Researcher: The target is the type III secretion chaperone SycN, from Alcaligenaceae.

Target sequence: MSSPAAILQQFGEAAGIAGLRFDARGQAVFRTMPGRLLGVEQADREMLVYAALPVRYDSSDWLLRACKRAHHSRLGDWPVQPALREYDGIPHLLALVRLDERDFTETRLRQTLEYLSQWLDALDSEP

Starting binder: SEEEVEELKEEIKELMEKLKKLVEKYLKTPSGKDKKKAEKEVEKQMKKVLKTMKKLGAVATGSQISKVWDVLQKILDKFWQ

Backbone model:
């Protein structure tokens, strides 16, 4: 029960998401609470875990703000990498972390997603 | 497309090399008006890098994006020290 697919399924069951699984490209994108888009991606021996914040306007400025915040937290236990992707034609600011596949557990996934969501909330609330 | 990803990766490499040189110039510039001008030049180049990273995010895997970020972070570590 230690495969990434099994871990994702276990997380989904605990979070009330039926049938949560990786797609053919190794990605899973989903919601566990109202409004927050979350995701996991398999890549070799790493798992990328991320949360997304819609940024309809000034997406490049949002990315710059996120880069500054990521720099301030870069030496902590949870180094966050910002990125931009579109979902349904709307730009989203991603906050992602890399996990070694061997560290990918249901508990770690939950903790990481909560941290990333809070990280984005803090960025969104800054003046 | 795979071709589009490779084109963007080459563009980002060129933009990052310029950014690195501008950061080196900034670090060597004495405090004052010239250093503020050098700082603005770094910020302007950084925006070009981020704009192209936005395009990469639309077509690249998360792993590819994360690796590009690793390179950028090393440059920013020097700039924002």

Modeller: All the structures and binding effects here come from computation, not measurement.

Researcher: The first step is T61->I, in the binder's loop between helices 2 and 3. How does it fare?

Modeller: It ranks worse than the start. Threonine only grazes target E41 and R85, and isoleucine adds just a faint contact with target R25, so the contacts don't explain the drop.

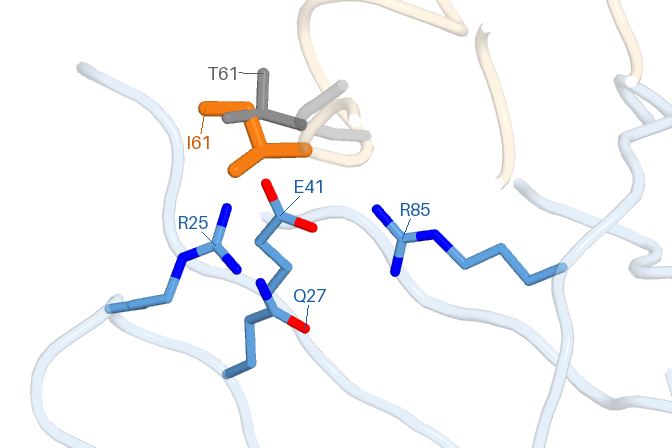
T61->I near target R25, Q27, E41 and R85, with the old side chain gray, the new one orange and target residues blue. Only one of the repeated predictions is pictured each time, with dashes for its possible hydrogen bonds; the text follows the consensus of the predictions, so the two can differ.

Researcher: What about K54->N, in helix 2?

Modeller: That ranks lower. Asparagine still rests against target L84 but lacks lysine's hydrogen bond to target S59, and binder D70 loses its bond to target Q81. A short polar side chain may suit this spot poorly.

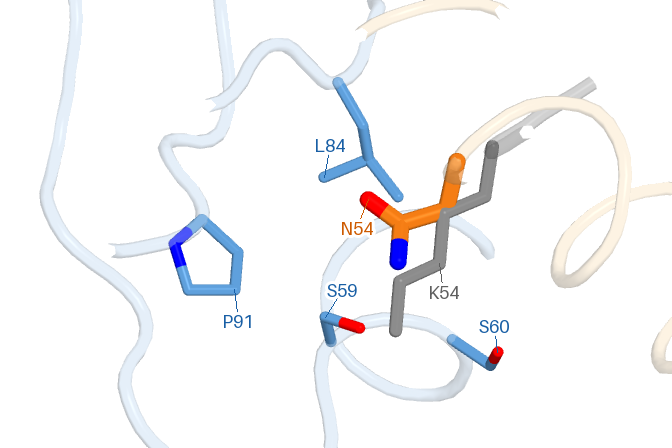
K54->N beside target S59, S60, L84 and P91.

Researcher: And S66->D, in helix 3?

Modeller: By the model, it is far less likely to bind. Serine hydrogen-bonds to target Q81 and R98. Aspartate forms a salt bridge with R98 but sits near the target's negative E46. Despite some new packing elsewhere, binder D70 loses its links to target Q81 and R98, and binder A60 its backbone bond to target R85. Charge repulsion and competition for R98 are plausible causes.

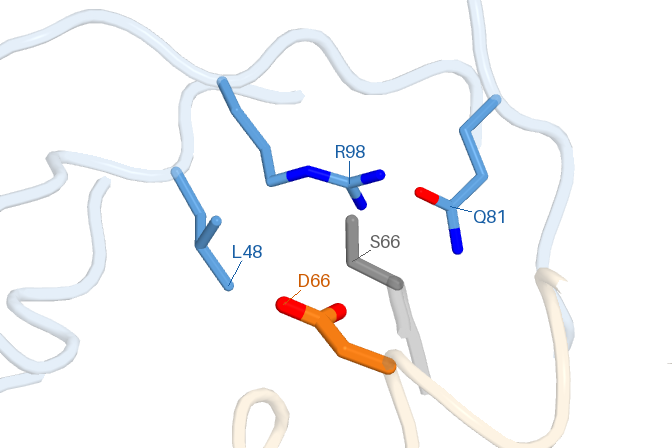
S66->D with target L48, Q81 and R98.

Researcher: What does W80->E do, at the end of helix 3?

Modeller: The design ranks worse. Tryptophan lies against C67, K68 and H71 on a target helix, with a backbone hydrogen bond to H71. Glutamate keeps only the H71 packing. Binder Q73 picks up target H71 and R74, which apparently cannot replace the broad ring.

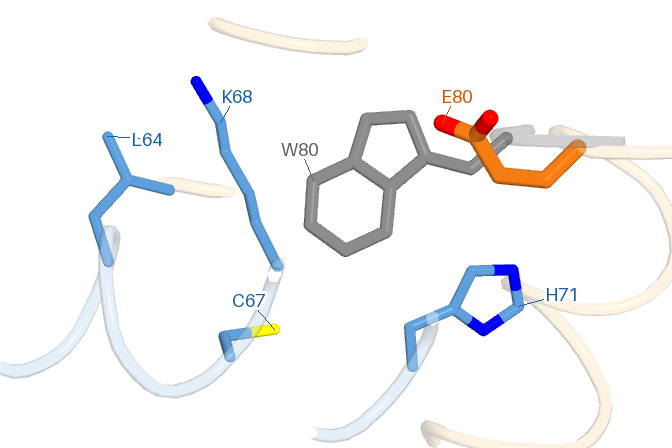
W80->E facing target L64, C67, K68 and H71.

Researcher: How does K54->L compare?

Modeller: It ranks about level with the start. Leucine gives up the bond to target S59 but touches target L84 and P91, while binder K47 gains a salt bridge to target D61. The S59 bond thus seems dispensable, perhaps provided the side chain offers more nonpolar surface than asparagine.

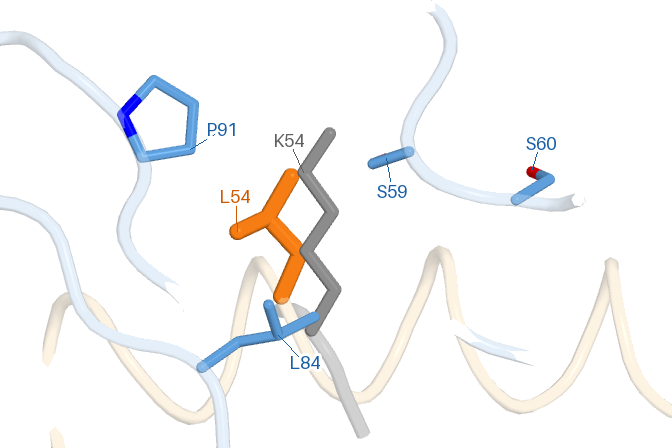
K54->L beside target S59, S60, L84 and P91.

Researcher: And L50->V, also in helix 2?

Modeller: The ranking hardly moves. Both side chains meet target L63 and L64, and the shorter valine trades target C67 for S60. Covering the two leucines may be enough.

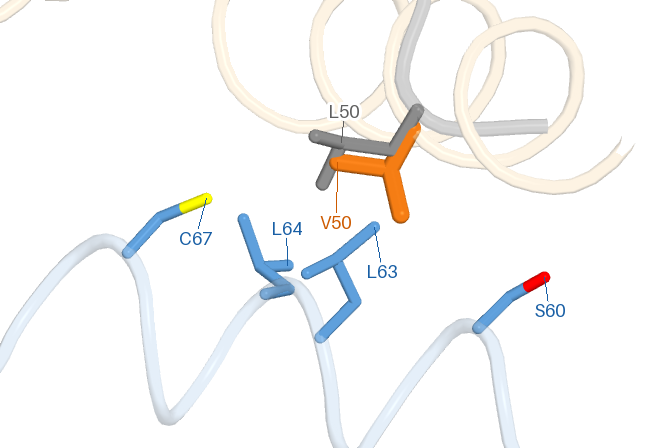
L50->V among target S60, L63, L64 and C67.

Researcher: What happens with W80->N?

Modeller: It ranks far lower, and the start remains the best design so far. The model cannot place this binder reliably, so there are no new contacts to read. Both polar replacements suggest that tryptophan's coverage of the target helix matters.

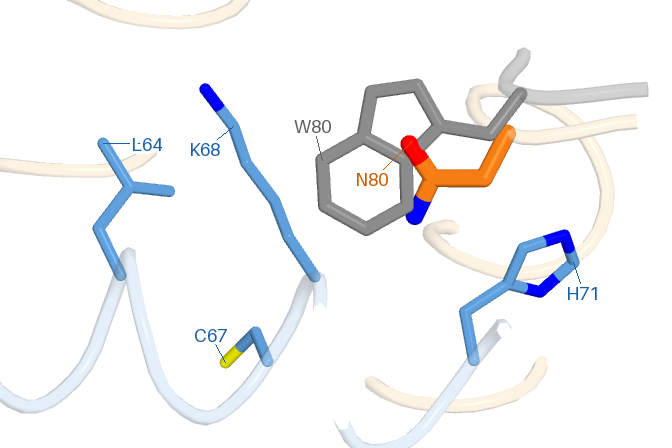
W80->N with target L64, C67, K68 and H71.

Researcher: What about G62->V, at the start of helix 3?

Modeller: This ranks far better and becomes the best design so far. Glycine offers only a backbone hydrogen bond to target E41. Valine keeps it and nestles against E41, L48, Y50, R85 and L94 on the target's strands, probably burying surface that glycine leaves uncovered. Binder G57 also gains a backbone bond with target E86, and binder A58 and I65 gain packing on target E86 and R85, respectively.

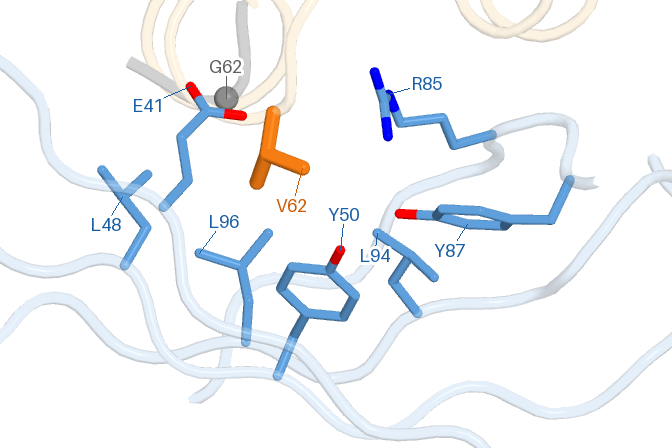
G62->V among target E41, L48, Y50, R85 and L94.

Researcher: With V62 carried forward, what does G57->A do in helix 2?

Modeller: It ranks about the same, so glycine stays. The backbone bond with target E86 persists, and the methyl group meets target L84 and R85. Binder K54 loses its contact with L84, one of several shifts that may offset the added packing.

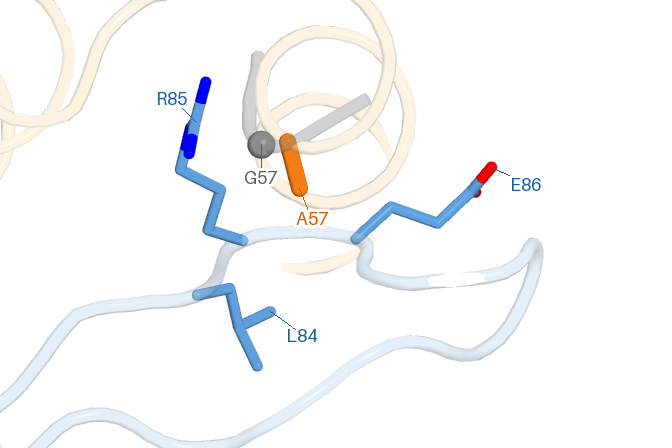
G57->A alongside target L84, R85 and E86.

Researcher: And the charge reversal D70->K, in helix 3?

Modeller: By the model, it is about as likely to bind. Aspartate has a hydrogen bond to target Q81 and a salt bridge with target R98, whereas lysine merely brushes Q81. Those links appear inessential in this design.

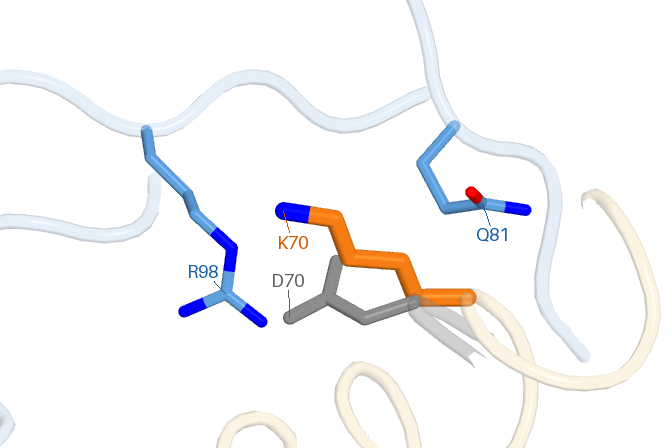
D70->K near target Q81 and R98.

Researcher: How about K51->N, in helix 2?

Modeller: There is no real change in rank. A glancing contact with target S60 becomes a hydrogen bond, which may be worth little more than the bonds to water it replaces.

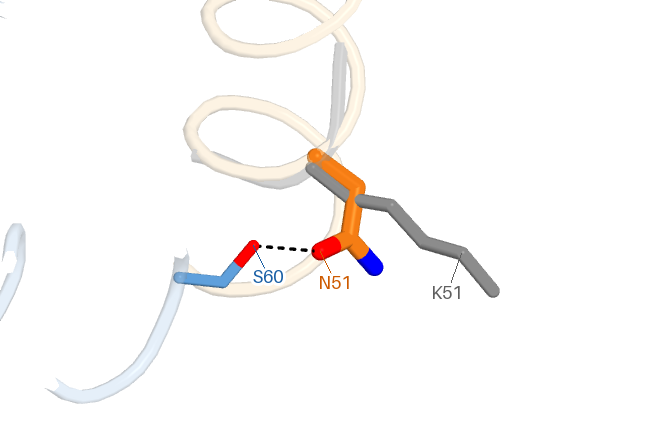
K51->N next to target S60.

Researcher: What comes of W69->Q, in helix 3?

Modeller: It ranks higher and joins V62 in the best design so far. Tryptophan touches target C67, Q81 and P82, and glutamine keeps the latter two. Binder Q73 now settles against C67 and hydrogen-bonds to its backbone, and binder M46 meets target L64, though a few contacts go, including binder W80's backbone bond to target H71. The smaller side chain may let its neighbours fit more closely.

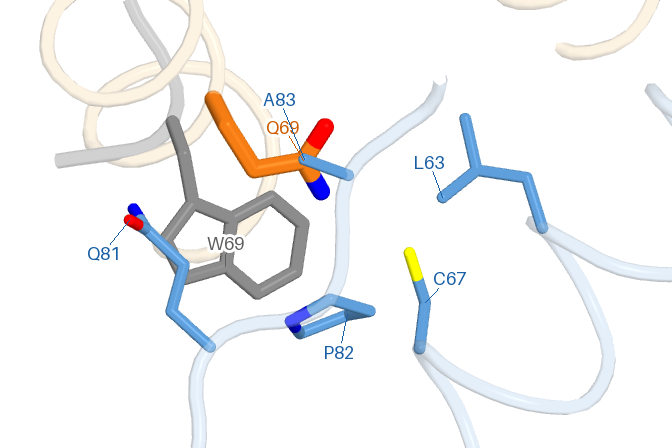
W69->Q with target L63, C67, Q81, P82 and A83.

Researcher: On that design, what does the loop mutation T61->Q do?

Modeller: The ranking holds steady. Where threonine skims the surface, glutamine lies against target R25 and bonds to its backbone. However, binder V62 loses packing on target E41 and L48, and binder K67 its salt bridge with target D44, so the effects may cancel.

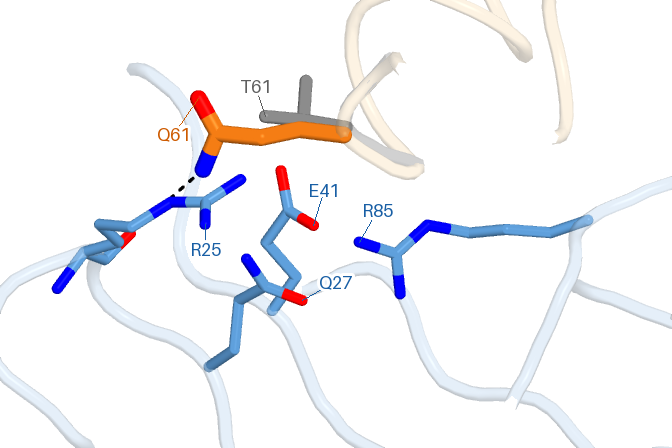
T61->Q near target R25, Q27, E41 and R85.

Researcher: And A60->S, in the same loop?

Modeller: It ranks much the same. Either residue makes the backbone hydrogen bond to target R85, and the hydroxyl adds no contact.

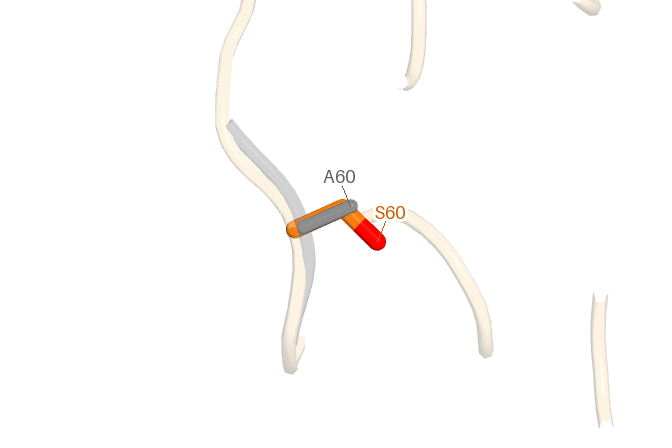
A60->S, with no target residue close enough to be drawn.

Researcher: How does S63->N fare, early in helix 3?

Modeller: It comes out about even. Asparagine retains the backbone bond to target E41, touches target A43 and hydrogen-bonds to target R98. Losing the salt bridge between binder K67 and target D44 may balance that.

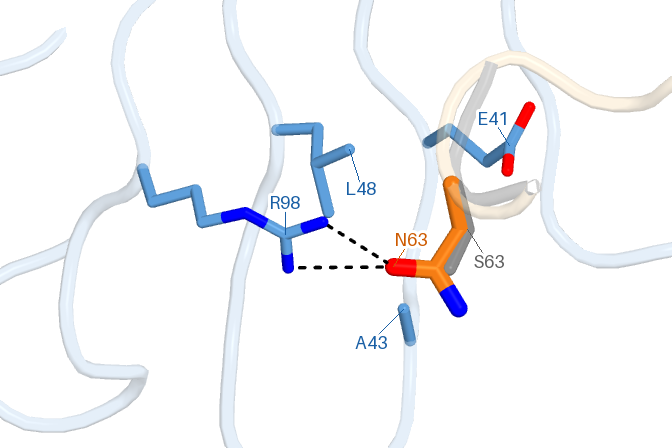
S63->N among target E41, A43, L48 and R98.

Researcher: What about D77->N, further along that helix?

Modeller: The model finds it about equally likely to bind. Both residues hydrogen-bond to target H71, and asparagine also leans on target R74. The negative charge seems unnecessary here.

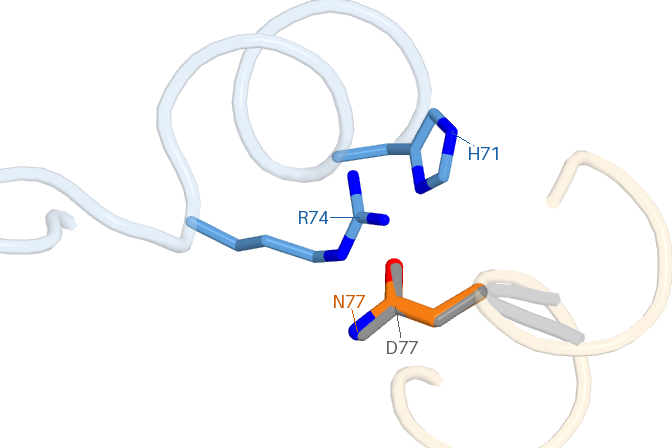
D77->N beside target H71 and R74.

Researcher: And G57->N, back in helix 2?

Modeller: The rank is essentially unchanged. Asparagine keeps the backbone bond with target E86 and reaches target L84, while binder L50 and W80 lose contact with target L63 and L64, respectively. As with alanine, the backbone seems to count for more than the side chain.

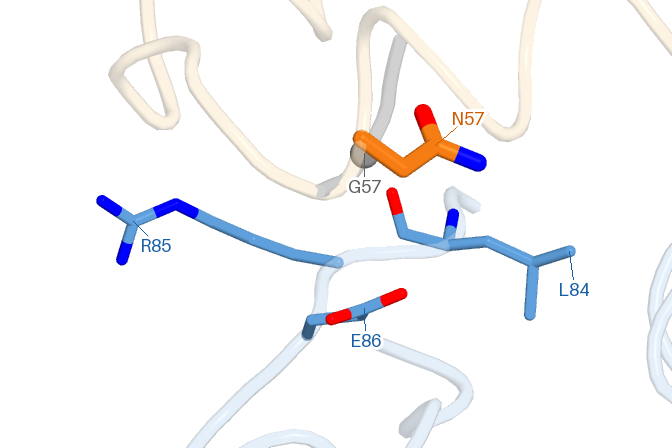
G57->N alongside target L84, R85 and E86.

Researcher: What does the neighbouring mutation A58->R do?

Modeller: It ranks about the same and is not kept. Arginine preserves alanine's packing on target E86 and adds a salt bridge with it, perhaps offset by the cost of restraining a long, well-hydrated side chain.

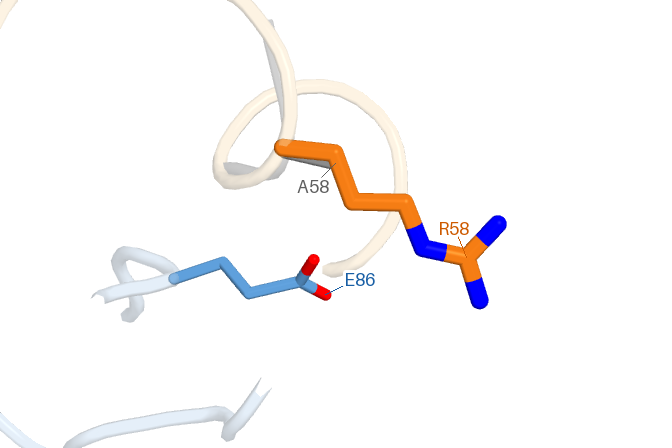
A58->R next to target E86.

Researcher: Which design is best overall?

Modeller: The one with G62->V + W69->Q, which ranks far better than the start and has a confidently predicted interface.

Its sequence: SEEEVEELKEEIKELMEKLKKLVEKYLKTPSGKDKKKAEKEVEKQMKKVLKTMKKLGAVATVSQISKVQDVLQKILDKFWQ

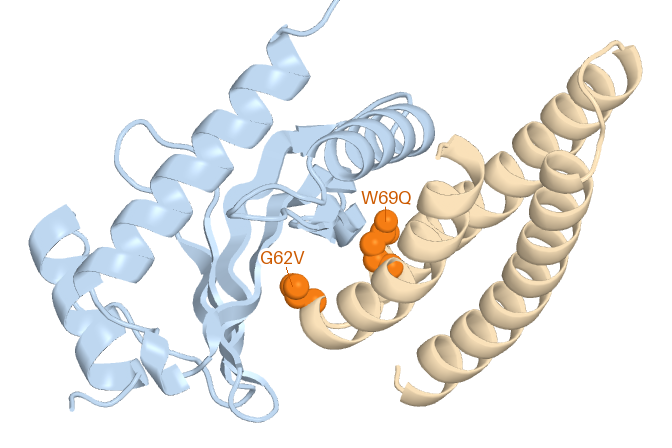
The whole final complex, with the target pale blue, the binder pale orange and the changed side chains, V62 and Q69, as orange spheres.

Researcher: So what does this target want from a binder?

Modeller: The predictions favor two hydrophobic anchors on the binder: valine at 62, against the target strands around L48, Y50 and L94, and tryptophan at 80, across target L64, C67, K68 and H71. Between them, they favor a small, neutral serine at binder 66, bonding to target Q81 and R98, and glutamine over tryptophan at binder 69, with binder Q73 and L76 covering target C67.

Binder M46 and L50 supply nonpolar contact around target L63 and L64, and valine also serves at 50. The backbone of binder 57, 60, 62 and 63 hydrogen-bonds to target E86, R85 and E41.

The mutations to avoid, by the model, are glutamate or asparagine at binder 80, aspartate at 66, asparagine at 54 and isoleucine at 61. Extra hydrogen bonds or salt bridges from binder 51, 58, 61 or 63 leave predicted binding about where it is.